# Tuning a minibinder against a bacterial HAD family phosphatase

The binder covers a patch of helices and loops on a bacterial HAD family phosphatase. One part is a polar helix that runs into a loop offering leucine side chains and exposed backbone. The other, from later in the chain, mixes hydrophobic and polar groups.

Target sequence: MIKSIIFDCFGVLTSDGWLPFAQKHFGNDPIAKQQAHDLSRQVDSGLLDYDGFVAQVADLAHVEVTQAYKDIENNVADQRLFDYVAQLKKTYKIGLLSNAGADWLDELFTADQVALFDATALSFEMGITKPYPQAYHTICDRLGVQPNEAVFVDDIERYATGAKDIGMYAIWYKNYDQLKQELEQLLANSNP

Starting binder, 91 residues: MKLTEEQLKKIVAAMQKLKQGNAPKVSNKEYFRRAVRFYAAEDSAVNIPPEETEELLEDLAELTDEEVDELIDELLEELTEEEIEEFGNIN

At the start, binder Leu18, Pro24, Tyr31, Arg34 and Phe38 gather around target Leu47. Binder Asn22 pairs its backbone with that of target Asp49, binder Arg37 rests on target Ile128, and binder Asp43 forms a salt bridge with target Arg41.

However plausible, all structures and binding effects here are computed, not measured. Each design mutates the parent, meaning the best binder so far, and residues belong to the binder unless assigned to the target.

## Design 1: p.Arg34Met and p.Phe38Trp

The predicted affinity conferred by p.Arg34Met and p.Phe38Trp trails far behind that of the parent. In the parent's second helix, Arg34 hydrogen-bonds to the backbone of target Gly46, Phe124 and Glu125, while Phe38 lies against target Arg41, Gln42 and Leu47. Methionine cannot donate those bonds and tryptophan may be too bulky, but no reliable bound structure emerges to test either idea.

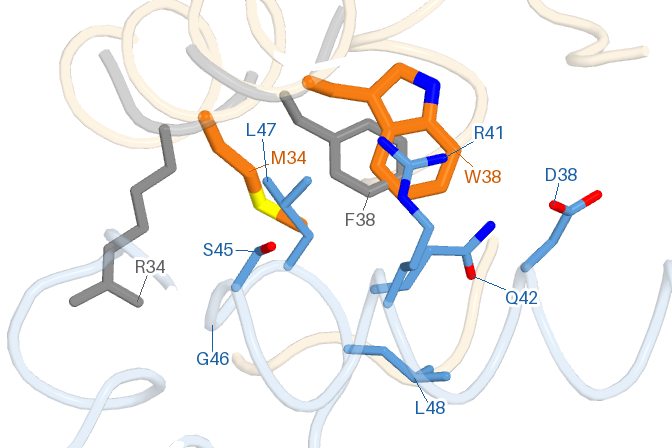
Mutations p.Phe38Trp and p.Arg34Met are overlaid on the parent's pose, with old side chains gray, new ones orange, and target residues including Arg41, Gln42 and Leu47 blue. The close-ups each come from a single predicted structure, whose polar contacts are dashed; the text counts only contacts that most of the models share.

## Design 2: p.Pro24Glu and p.Glu30Gln

When p.Pro24Glu and p.Glu30Gln are introduced into the parent, predicted binding declines sharply. Pro24, in a loop, nestles against target Gly46, Leu47 and Leu48, whereas glutamate only grazes that glycine. Position 30 stays peripheral. Asn22 loses its contacts with target Asp49 and Gly52, although Glu54 gains a hydrogen bond to target Tyr132. Losing the rigid proline may unsettle the loop.

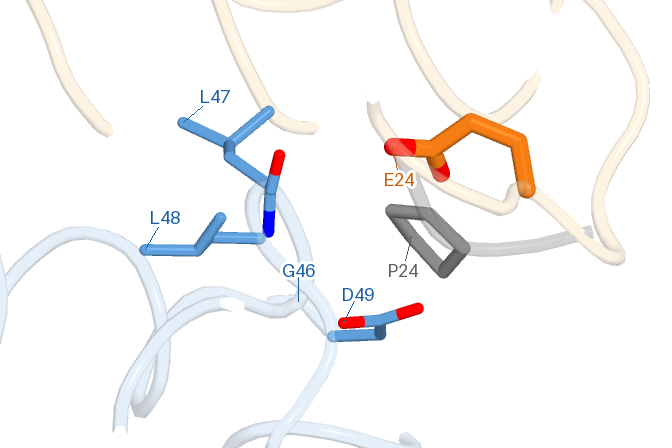
Mutation p.Pro24Glu appears beside target Gly46, Leu47, Leu48 and Asp49.

## Design 3: p.Pro24Asn and p.Phe38Gln

If the parent receives p.Pro24Asn and p.Phe38Gln, it is expected to bind far less strongly. Both mutations replace nonpolar rings touching target Leu47 with polar amides. Lost hydrophobic packing is a likely cause, though the complex cannot be modelled with confidence.

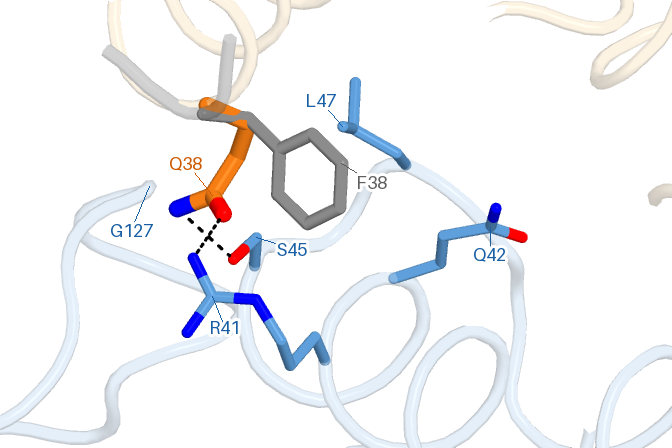
Mutation p.Phe38Gln appears with target Arg41, Gln42 and Leu47.

## Design 4: p.Pro24Leu and p.Phe38Lys

The computed affinity conferred by p.Pro24Leu and p.Phe38Lys falls far below the parent's. Leucine stays nonpolar but lacks proline's backbone constraint, and lysine brings positive charge toward target Arg41. Either could hurt, and the binder's placement is too uncertain to tell.

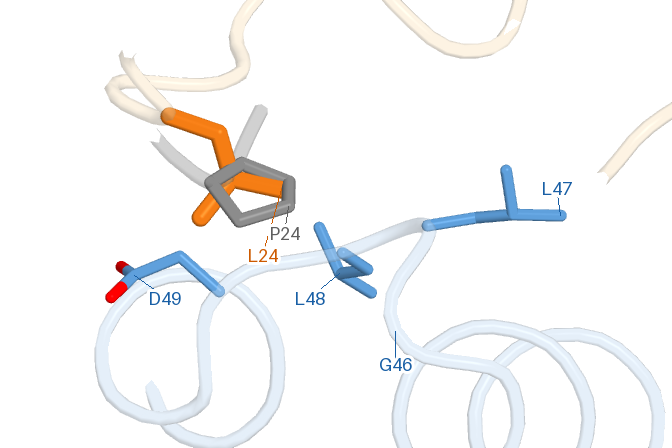
Mutation p.Pro24Leu is overlaid on the parent's pose near target Gly46, Leu47 and Leu48.

## Design 5: p.Arg34Leu and p.Asp43Glu

When p.Arg34Leu and p.Asp43Glu enter the parent, modelled binding drops steeply. Glutamate could in principle keep the salt bridge to target Arg41, but leucine cannot reproduce arginine's hydrogen bonds to the target backbone. Suspicion therefore falls on position 34, without a dependable structure to confirm it.

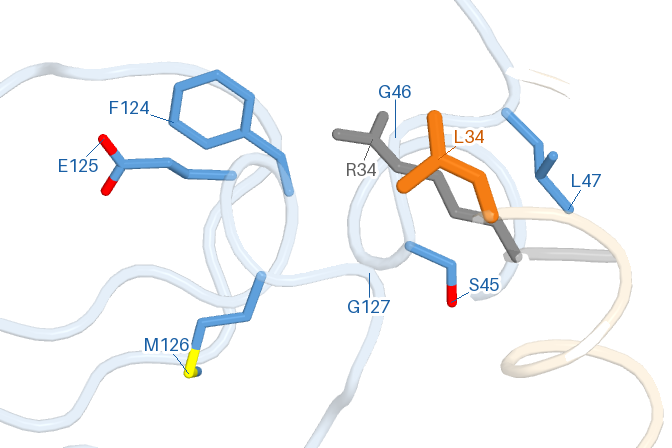
Mutation p.Arg34Leu appears with target Gly46, Leu47, Phe124 and Glu125.

## Design 6: p.Asn22Gly and p.Phe38Tyr

If the parent takes p.Asn22Gly and p.Phe38Tyr, it is predicted to bind more strongly. Gly22 gives up contact with target Gly52 but keeps the backbone pairing with target Asp49, and neighbouring Gly21 gains a backbone hydrogen bond to target Gln56. Tyr38 preserves the ring's packing against target Arg41, Gln42 and Leu47. Glycine may let the loop settle, and tyrosine may suit a partly polar site, but their contributions cannot be separated. Both are carried forward.

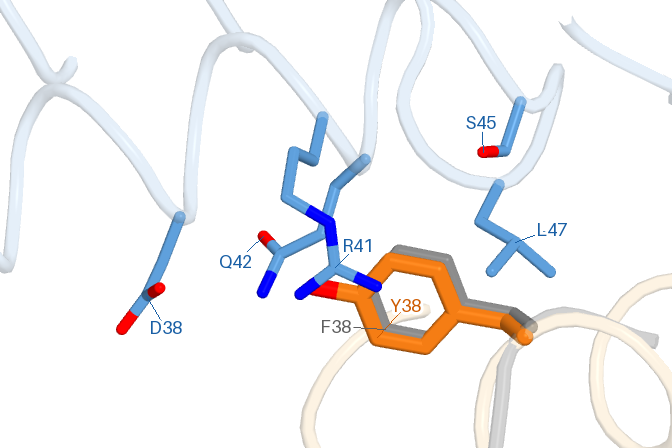
Mutation p.Phe38Tyr appears with target Arg41, Gln42 and Leu47.

## Design 7: p.Thr4Asp and p.Gln7Glu

The predicted affinity conferred by p.Thr4Asp and p.Gln7Glu roughly equals that of the parent. Both positions lie near the amino terminus and make no lasting target contact before or after, so the added negative charge probably goes unfelt. The parent is kept.

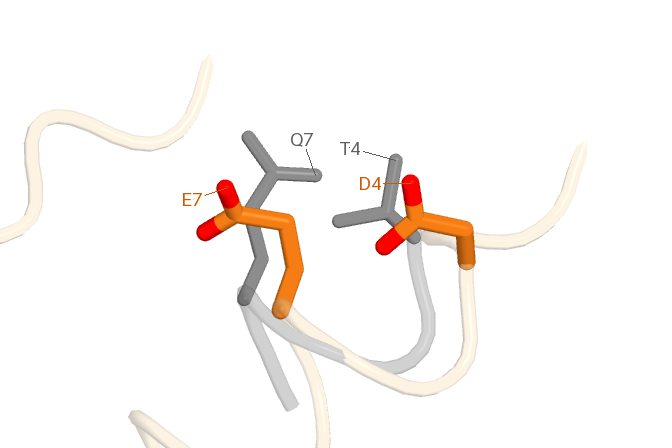
Mutations p.Thr4Asp and p.Gln7Glu appear with no target residue close enough to draw.

## Design 8: p.Leu18Met and p.Arg34Glu

When p.Leu18Met and p.Arg34Glu are introduced, predicted binding declines greatly, and no trustworthy complex emerges. Methionine is a mild replacement for Leu18, which reaches from the first helix to target Gln42 and Leu47. Glutamate at 34 is more drastic, placing negative charge where arginine donates hydrogen bonds to target backbone oxygens.

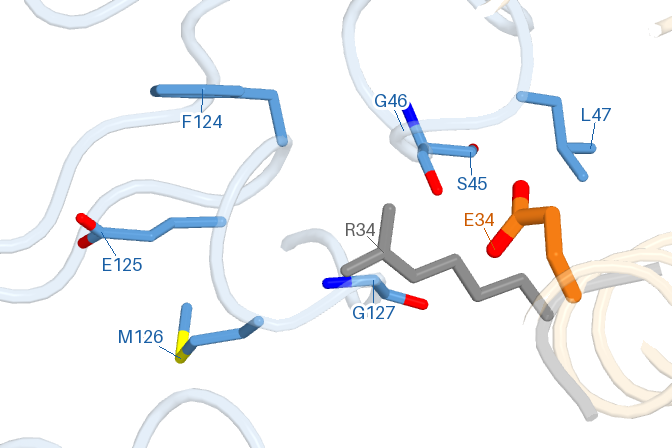
Mutation p.Arg34Glu is overlaid on the parent's pose near target Gly46, Phe124 and Glu125.

## Design 9: p.Leu18Met and p.Arg37Tyr

If the parent acquires p.Leu18Met and p.Arg37Tyr, it is expected to bind more tightly. Met18 keeps leucine's partners. Arg37, in the second helix, hydrogen-bonds to target Tyr132 in the parent. Tyr37 instead spreads across target Ile128, Tyr132 and Gln134, with a backbone hydrogen bond to that tyrosine and a side-chain bond to the glutamine. New hydrogen bonds also link Tyr38 to target Arg41 and Gln42, and Ala41 to target Tyr132.

The ring plausibly seats the helix better, though neither mutation is tested alone. Both are carried forward, and the tolerance of Met18 implicates Glu34 in Design 8.

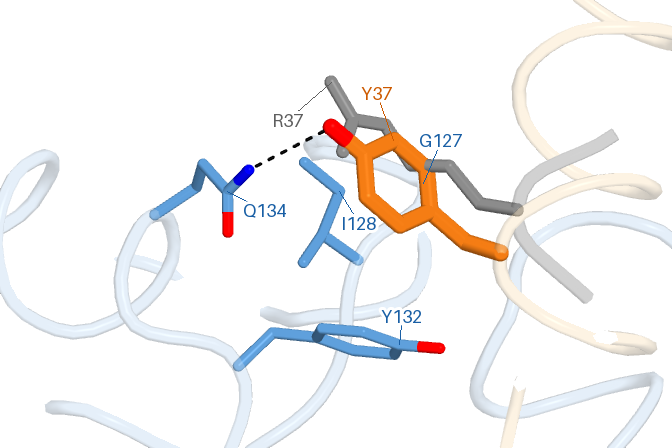
Mutation p.Arg37Tyr appears with target Ile128, Tyr132 and Gln134.

## Design 10: p.Gly22Val and p.Ala41Tyr

The modelled affinity conferred by p.Gly22Val and p.Ala41Tyr trails that of the parent. Both loop positions gain packing, Val22 against target Asp49 and Gly52, and Tyr41 against target Pro131 and Tyr132. However, position 41 loses its backbone hydrogen bond, and Asp43 loses both its salt bridge to target Arg41 and a hydrogen bond to target His37. The added bulk may displace more valuable polar contacts.

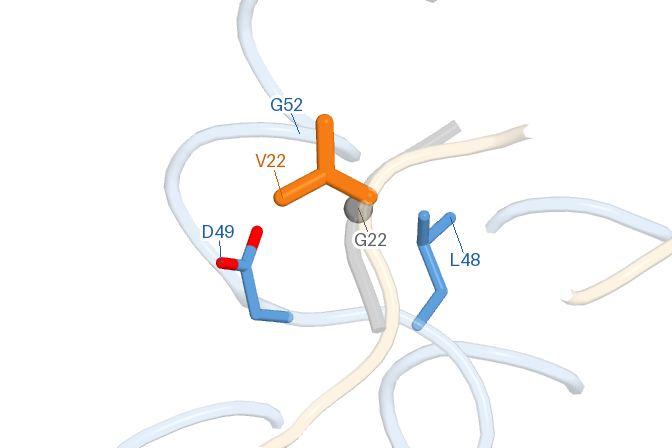
Mutation p.Gly22Val appears with target Leu48, Asp49 and Gly52.

## Design 11: p.Pro24Gln and p.Arg33Gly

When p.Pro24Gln and p.Arg33Gly are introduced, computed binding weakens. Pro24 rests on target Leu47 in this parent; Gln24 adds a backbone pairing with it and reaches target Gly46 and Asp49. Gly33, however, forfeits arginine's hydrogen bond to the backbone of target Met126. That loss, or greater flexibility in the loop and second helix, may outweigh the gains.

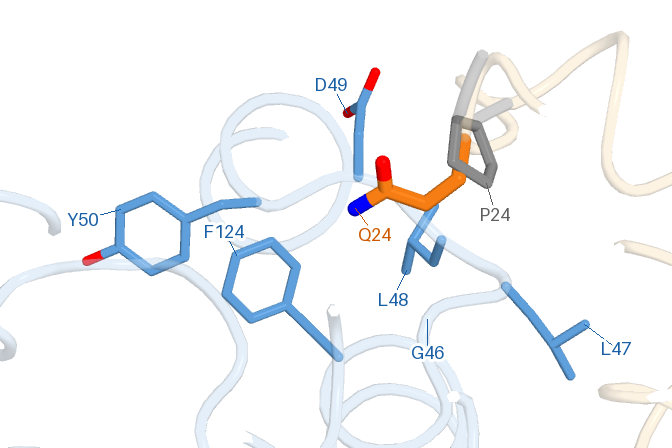
Mutation p.Pro24Gln appears with target Gly46, Leu47 and Asp49.

## Design 12: p.Ala35Trp and p.Tyr38His

If the parent receives p.Ala35Trp and p.Tyr38His, it is predicted to bind much less strongly. Trp35 presses against target Leu47, which alanine only brushes. His38 loses tyrosine's packing and hydrogen bond with target Gln42, Met18 leaves target Gln42 and Leu47, and Asp43 no longer packs against target Arg41. Tryptophan may crowd the cluster while the smaller histidine underfills its site.

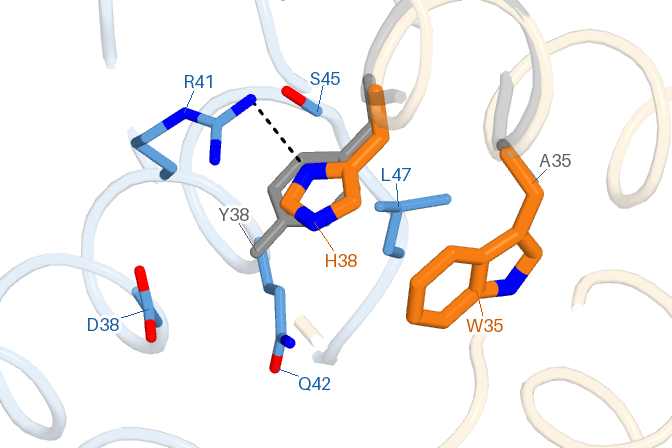
Mutations p.Tyr38His and p.Ala35Trp appear with target Arg41, Gln42 and Leu47.

## Design 13: p.Pro24Leu and p.Tyr37Leu

The predicted affinity conferred by p.Pro24Leu and p.Tyr37Leu falls short of the parent's. Leu24 adds contact with target Leu48 and Asp49. Leu37 still covers target Ile128 and Tyr132 but loses target Gln134, and Arg34 stops packing against target Gly46. Tyrosine's reach and hydroxyl may be missed, as may proline's rigidity.

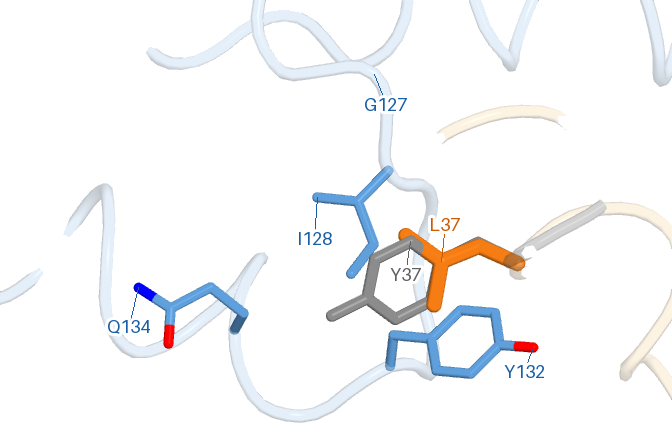
Mutation p.Tyr37Leu appears with target Ile128, Tyr132 and Gln134.

## Design 14: p.Leu3Ile and p.Tyr39Leu

When p.Leu3Ile and p.Tyr39Leu are introduced, predicted binding improves. Neither position, in the amino-terminal loop and second helix respectively, touches the target consistently before or after. Pro24 regains contact with target Leu48, perhaps through internal repacking, but the contacts do not fully explain the gain. Both mutations are carried forward.

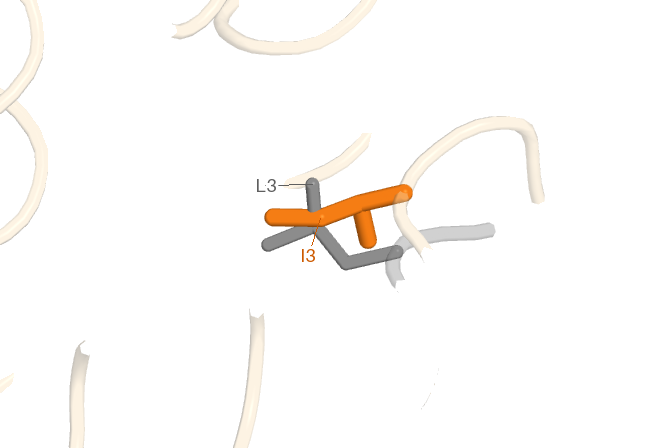
Mutation p.Leu3Ile appears with no target residue in drawing range.

## Design 15: p.Glu77Asp and p.Ile84Leu

If the parent takes p.Glu77Asp and p.Ile84Leu, it is expected to bind about as strongly. These conservative changes lie in the fourth and fifth helices, where neither old nor new side chains engage the target steadily. The parent is kept.

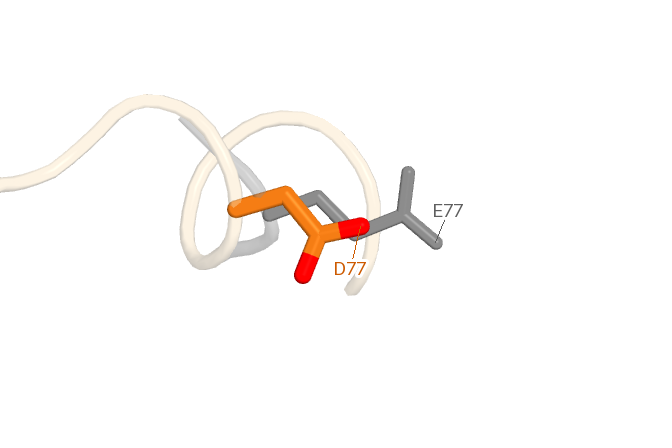
Mutation p.Glu77Asp appears with no target residue near enough to show.

## The resulting binder

Design 14 is the best overall, with predicted binding far better than at the start. It carries p.Leu3Ile, p.Leu18Met, p.Asn22Gly, p.Arg37Tyr, p.Phe38Tyr and p.Tyr39Leu.

Final sequence: MKITEEQLKKIVAAMQKMKQGGAPKVSNKEYFRRAVYYLAAEDSAVNIPPEETEELLEDLAELTDEEVDELIDELLEELTEEEIEEFGNIN

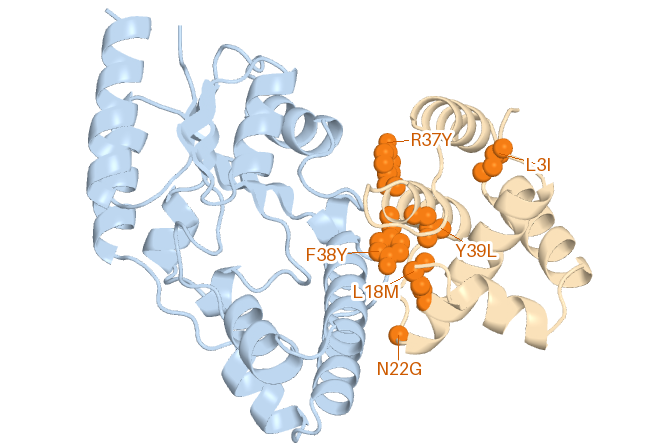
The final complex shows the target in pale blue and the binder in pale orange, with side chains that differ from the start as orange spheres.

## What this target wants

The predictions favor nonpolar packing around target Leu47, supplied by methionine or leucine at 18, proline at 24, and tyrosines at 31 and 38, with phenylalanine also workable at 38. They favor arginines at 33 and 34 to hydrogen-bond to the target backbone, and tyrosine at 37 to span target Ile128, Tyr132 and Gln134. At the edges, Gly22 pairs with target Asp49, and Asp43 hydrogen-bonds to target His37.

The predictions disfavor replacing Arg34 or Pro24, placing tryptophan, glutamine, lysine or histidine at 38, and adding bulk at 22, 35 or 41. Because every design changes a pair of residues, these single-position preferences remain inferences. Extra packing alone is a poor guide, since several designs gain it while losing hydrogen bonds and are predicted to bind less well.